# Fitting a nanobody to a charged patch on an N-acetyltransferase domain-containing protein

How does a binder grip a surface where acids, lysines and greasy side chains lie close together? A charge that attracts one neighbor may repel the next, and covering a polar group costs energy unless a new partner replaces its water. This is the problem posed by our target, an N-acetyltransferase domain-containing protein.

Target sequence: MEYMIDDRELNASIFIDFVNKVWQGNYDLDKTQIALSKTINLTAYDNDKLIGCLRILSDGYYFGTITELLVLPQYQKQGVGSKLLQLAKDNTPTMLYFGSQPTVEQFYEKNGCQKSLQSYIIKKER

Starting nanobody: QVQLQESGGGLVQAGGSLRLSCAASGNILIVYAMGWYRQAPGKEREFVAAIRRSGRIRYADSVKGRFTISRDNAKNTVYLQMNSLKPEDTAVYYCASNGDDYWGQGTQVTVSS

Co-folded model of the target and the binder:
């Protein structure tokens, strides 16, 4: 396994192809490119195959979050997610505050993340 | 929706050379790596060489110093220059992209004694 911090090979075409293998959808190419330019993009490769990605959105001083942590289904439960999370902790410029689905809270706690305060959402259509 | 087309296989005497080509077409914007695998009869498919869009290159230990992978971006084509060929190099050679996401049909390389 090879891990990259701030992977400059990751562009919108590659990311959309990758995310469709985890969460199939219709993703806008140009808006995806802008979004990737605003995050620190951590990647995992099995030789020459992209198998995992974690994206940090941070302002560099006050606040940061993990916008997503994705691992291809056949590579799950092999330590890839834990390694990406560790690399995020080691390389984030700020604290990282993020939500978790209830079914994966144990994963984050086992990896040294603390439960935080209740969160709220302001919904907006894209 | 990437198509890969290999060419350049054939029969060659031990010690000789061959150059394989693999042209990519279709949605080539998603291709960030191209490479070569090979499979001899009765054996598992094995990695030979790969090149990333960044120019980073990897070789299997068994081919280092004898094989050279290169890329022509204008033609969306990668090449495998195979020198000092040995009978052990006899196999079907497959082009692949992004690890094992897309595969060509394969080209036979036969190295005679």
């Amino acid at each position: 396994m090879e891990y990259m911090i701030d992977d400059r090979e990751l562009n919108a075409s590659i990311f959309i192809d990758f995310v469709n293998k985890v969460w199939q959808g219709n993703y806008d190419l140009d808006k995806t490119q802008i979004a990737l330019s605003k995050t620190i993009n951590l990647t995992a490769y099995d030789n020459d195959k992209l198998i995992g990605c974690l994206r940090i959105l941070s302002d560099g001083y006050y606040f940061g979050t993990i916008t997503e942590l994705l691992v291809l289904p056949q590579y799950q439960k092999q330590g890839v997610g834990s390694k990406l999370l560790q690399l995020a902790k080691d390389n984030t410029p700020t604290m990282l505050y993020f939500g978790s689905q209830p079914t994966v809270e144990q994963f984050y706690e086992k990896n040294g993340c603390q439960k935080s305060l209740q969160s709220y959402i302001i919904k907006k259509e894209r | 929706q990437v198509q890969l087309q290999e060419s350049g296989g054939g029969l060659v005497q031990a010690g000789g050379s061959l150059r394989l080509s693999c042209a990519a077409s279709g949605n080539i914007l998603i291709v960030y790596a191209m490479g070569w695998y090979r499979q001899a009869p009765g054996k598992e498919r094995e990695f030979v060489a790969a090149i990333r869009r960044s120019g980073r290159i990897r070789y299997a230990d068994s081919v280092k110093g004898r094989f050279t992978i290169s890329r022509d971006n204008a033609k969306n084509t990668v090449y495998l220059q195979m020198n000092s060929l040995k009978p052990e190099d006899t196999a079907v050679y497959y082009c692949a992209s992004n690890g094992d996401d897309y595969w060509g049909q394969g080209t036979q390389v036969t190295v005679s004694s």

All structures and outcomes here are computed, and none has been tested experimentally. Numbering runs sequentially along each chain, with no antibody scheme. Substitutions are always in the nanobody, whose binding loops are CDR1, CDR2 and CDR3. Each variant is compared with the baseline, the best design so far.

## 1. What do S54N and D101Y do to the starting design?

Predicted binding is much weaker. In CDR2, S54 hydrogen-bonds to target E9. In CDR3, D101 forms salt bridges with target K21 and K49, though it lies near the like charge of target D17. Tyrosine gives up that charge and asparagine adds bulk, but the variant has no reliable pose to show which matters.

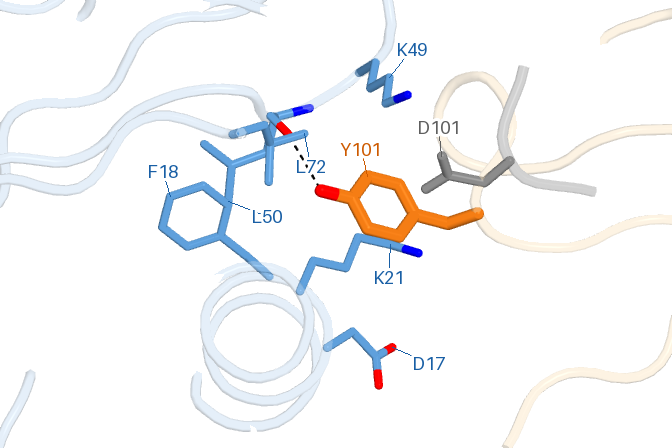
D101Y near target D17, K21, K49 and L50, with the old side chain gray, the new one orange and target residues blue. Each close-up shows one of several predicted models, with close polar atoms joined by dashes; the text goes by what most predictions agree on, which may be fewer bonds.

## 2. How does S54N fare alongside I30A?

This variant is a far poorer predicted binder. I30, in CDR1, rests against target S13 and D17, and alanine offers less surface. Sharing S54N with the previous variant casts suspicion on asparagine, without isolating it.

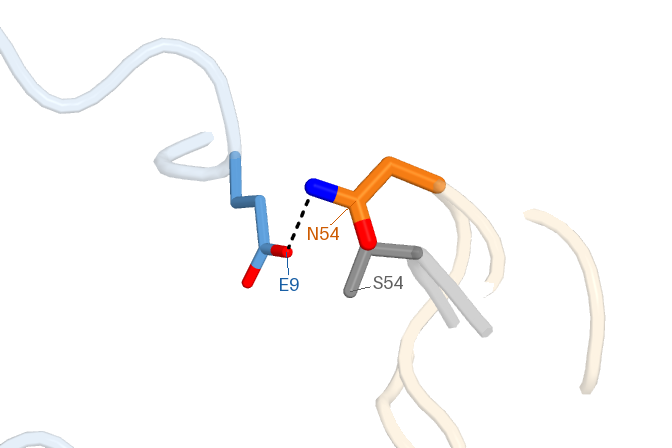
S54N beside target E9.

## 3. What happens with R56K and G99A?

The modelled interaction gets stronger, and both substitutions enter the baseline. In CDR2, lysine keeps arginine's salt bridge to target E2. In CDR3, G99's backbone hydrogen bond to target D48 gives way to alanine packing against target D48 and K49. Either change could account for the gain.

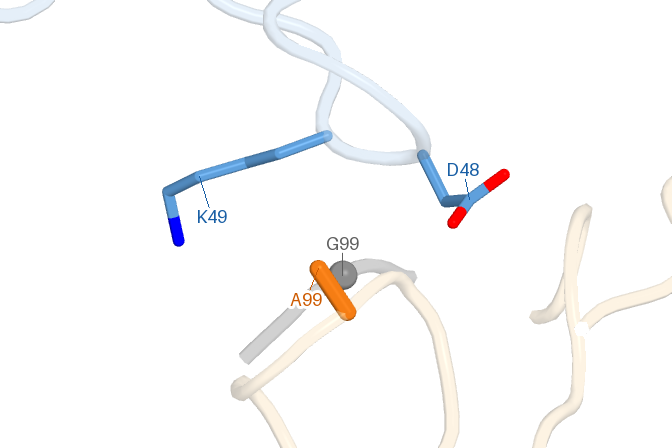
G99A beside target D48 and K49.

## 4. What is the effect of Y32F?

It is predicted to be strongly deleterious. Y32, in CDR1, lies against target I14, Y45, K49 and L50 and hydrogen-bonds to that leucine's backbone. Phenylalanine lacks only the hydroxyl, yet no dependable pose remains, suggesting that this bond anchors the ring.

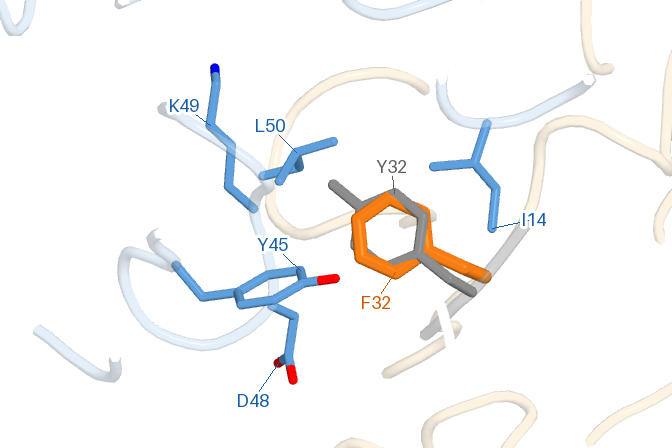
Y32F among target I14, Y45, K49 and L50.

## 5. What about L29S, Y32W and R58K together?

The variant is predicted to bind far worse. L29, in CDR1, only grazes the target, while R58, in CDR2, leans on target N47 and pairs with target D48. Tryptophan is bulkier than Y32 and also lacks its hydroxyl, making it a plausible cause, though not the only one.

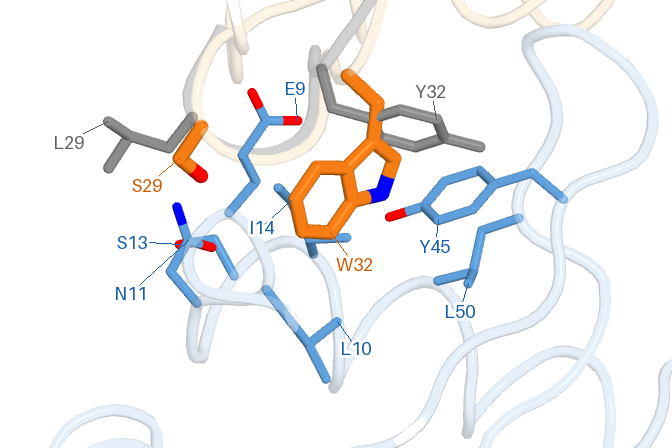
Y32W and L29S, overlaid on the baseline pose, near target N11, S13, I14, Y45 and L50.

## 6. Where do L29E, R58K and A99G lead?

They lead to much weaker predicted binding and an unresolved pose. Glutamate brings charge to the interface's edge, and glycine removes the methyl that meets target D48 and K49. Lysine keeps R58's charge but lacks its flat group of hydrogen-bond donors. Their effects cannot be separated.

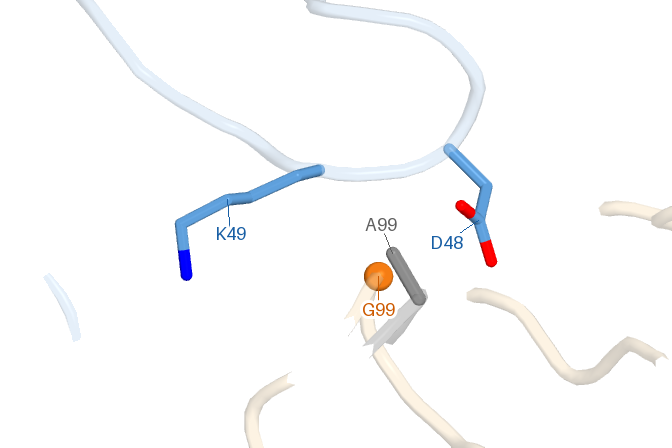
A99G next to target D48 and K49.

## 7. What does I30A do alone?

It makes a better predicted binder, which becomes the baseline. Alanine still touches target S13 but leaves target D17, which gains a hydrogen bond from the nanobody's Y102. The backbone of L29 also bonds to target N11. A smaller side chain may let the loops settle into these contacts. This points further toward S54N in variant 2, although the baseline has since changed.

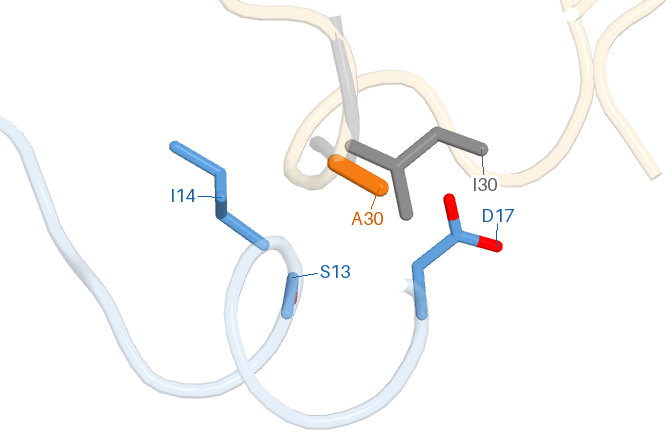
I30A beside target S13, I14 and D17.

## 8. How do L29D, R58K and D100R play out?

The modelled interaction gets much weaker. D100, in CDR3, forms a salt bridge with target K49, so arginine would put two positive charges together. That is a reasonable suspect, but two other substitutions accompany it and no trustworthy pose emerges.

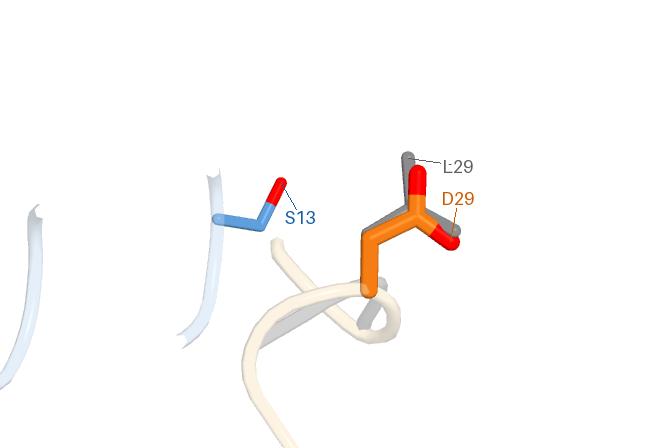
L29D near target S13.

## 9. What comes of K56R with D101Y?

Predicted binding is weaker. Arginine keeps the salt bridge to target E2. Y101 trades aspartate's salt bridges for packing on target K21 and K49 and a hydrogen bond to the target's L50 backbone. Elsewhere, S54 loses its backbone bond to target E9, and A99 slips off target D48. The new contacts apparently do not repay the losses.

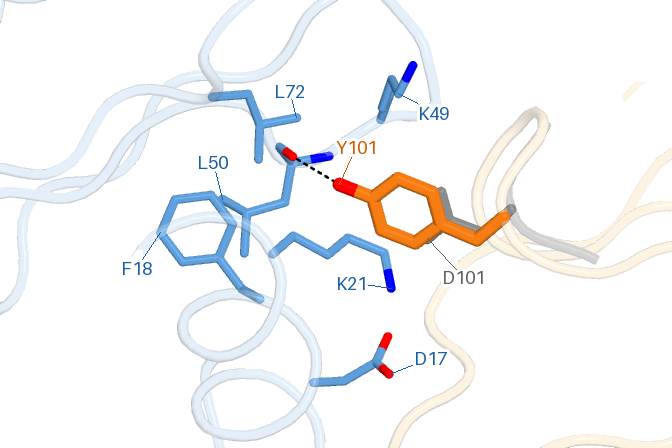
D101Y among target D17, F18, K21, K49 and L50.

## 10. What follows from L29N, A33P and R58K?

The combination is predicted to bind much worse. The pose shifts: P33, in CDR1, meets target I14, while Y32 leaves target Y45 and K49 for target S13 and D17. N29 holds no steady contact, and K58 touches target N47 without the salt bridge to target D48. Proline's rigid backbone may help drive the shift.

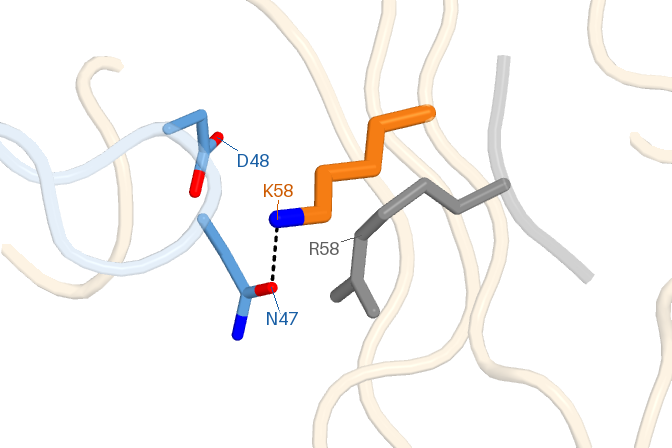
R58K beside target N47 and D48.

## 11. How do L29G and A33V compare with the baseline?

They give a poorer predicted binder. Position 29 loses its backbone bond to target N11, and valine presses on target D48, which alanine only brushes. R52, in CDR2, gains a salt bridge to that aspartate but leaves target Y45, while S54 and A99 also lose contacts. Extra bulk at 33 may nudge the neighboring loops.

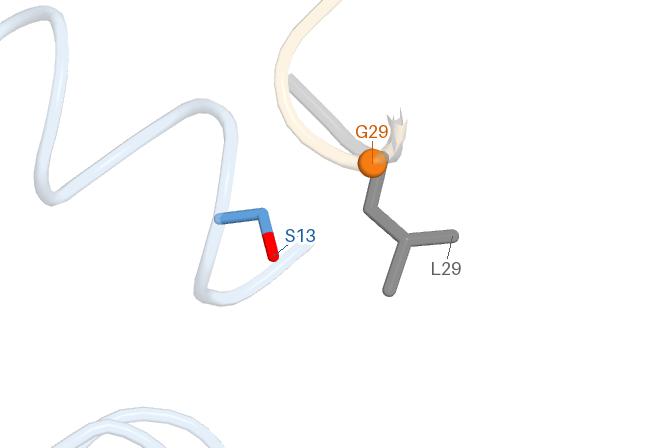
L29G near target S13.

## 12. What is the result of R52Q, R58E and D100E?

The set is predicted to be highly deleterious. R52 pairs with target E2, and R58 with target D48. Neutralizing one and reversing the other probably undoes the charge match, although lengthening D100 could contribute too.

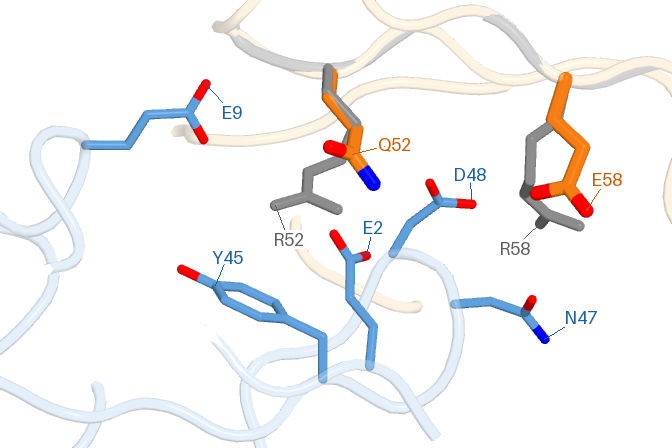
R52Q and R58E, overlaid on the baseline pose, near target E2, Y45, N47 and D48.

## 13. What does A33R change?

Predicted binding is far weaker, with no credible pose. Target D48 is close enough to suggest a salt bridge, but arginine probably lacks room where alanine sits. The proline and valine variants fit that reading.

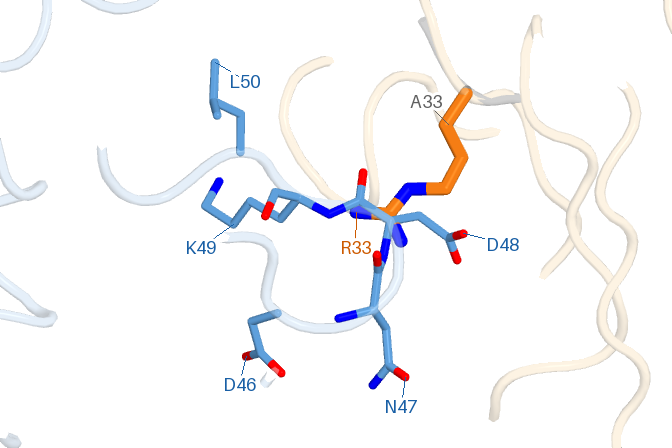
A33R, overlaid on the baseline pose, near target D46, N47, D48 and K49.

## 14. How do S54L, R58H and N98D perform?

This variant is predicted to bind much worse. Leucine puts a greasy group by target E9, and the shorter, mostly neutral histidine is unlikely to keep R58's salt bridge. N98, in CDR3, skims target D48 and K49, so aspartate there would face both charges. Any of the three could be responsible.

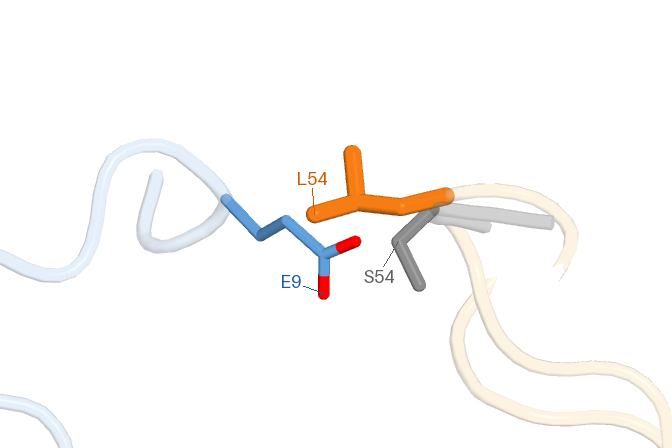
S54L, overlaid on the baseline pose, beside target E9.

## 15. What happens when L29D, A99G and D101Y meet?

The modelled interaction gets stronger, and all three join the baseline. G99 regains its backbone hydrogen bond to target D48. Y101 lies against target K21 and K49, bonds to the target's L50 backbone and removes a like charge near target D17. D29 makes only glancing contact, and S54 loses its backbone bond to target E9.

Each substitution has appeared in a poorer predicted binder, so context matters. Perhaps glycine lets CDR3 accommodate tyrosine better than alanine does in variant 9, but that variant also differs at 29 and 56.

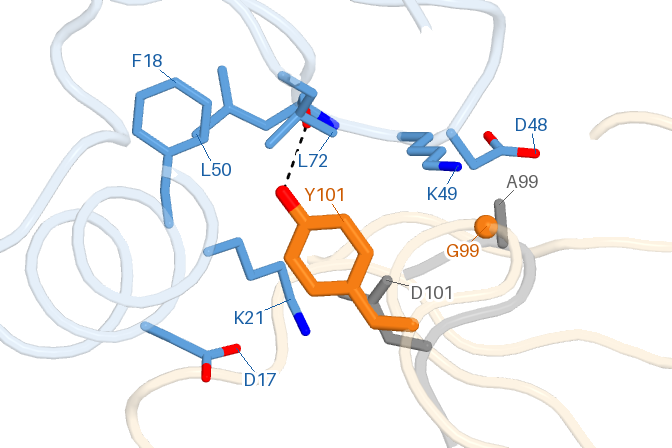
D101Y and A99G near target D17, K21, D48, K49 and L50.

## 16. What do D29L and N98T bring?

They bring much weaker predicted binding and an uncertain pose. Both original residues touch the target only lightly, so contacts do not explain the drop. Earlier baselines tolerate L29, hinting that threonine disturbs CDR3.

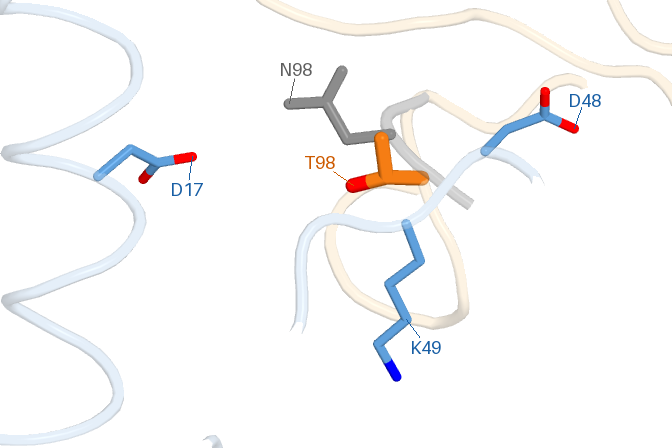
N98T, overlaid on the baseline pose, near target D17, D48 and K49.

## What does this target want from a binder?

Variant 15 is the best overall. It differs from the start by L29D, I30A, R56K and D101Y, and is a far better predicted binder with a confidently modelled interface.

Final nanobody: QVQLQESGGGLVQAGGSLRLSCAASGNIDAVYAMGWYRQAPGKEREFVAAIRRSGKIRYADSVKGRFTISRDNAKNTVYLQMNSLKPEDTAVYYCASNGDYYWGQGTQVTVSS

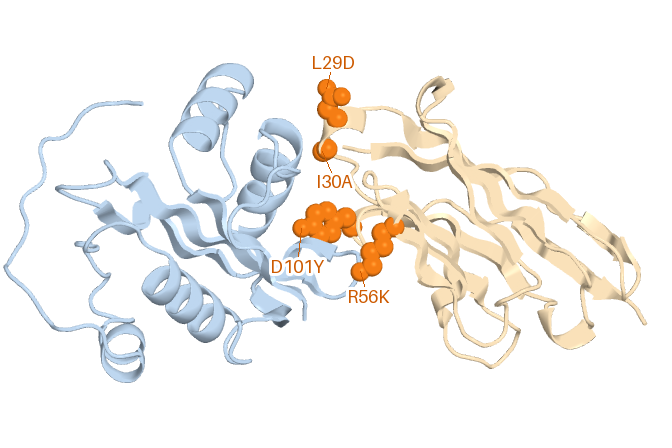
The final complex, with the target pale blue, the nanobody pale orange and side chains that differ from the start as orange spheres.

The predictions favor tyrosine at 32, with its ring on target I14, Y45 and L50 and its hydroxyl reaching the target backbone. They also favor small residues at 30 and 33. These preferences have the clearest support, coming from single substitutions.

In CDR2, the favored pattern is positive: R52, K56 and R58 face target E2 and D48. Every variant replacing R58 or S54 is a much poorer predicted binder, though neither is ever changed alone. In CDR3, the favored combination has G99 bonding to target D48, D100 pairing with target K49, Y101 covering both target lysines and Y102 bonding to target D17.

The models argue against losing Y32's hydroxyl or crowding position 33 and, less directly, against enlarging S54 or reversing the charge at 58 or 100.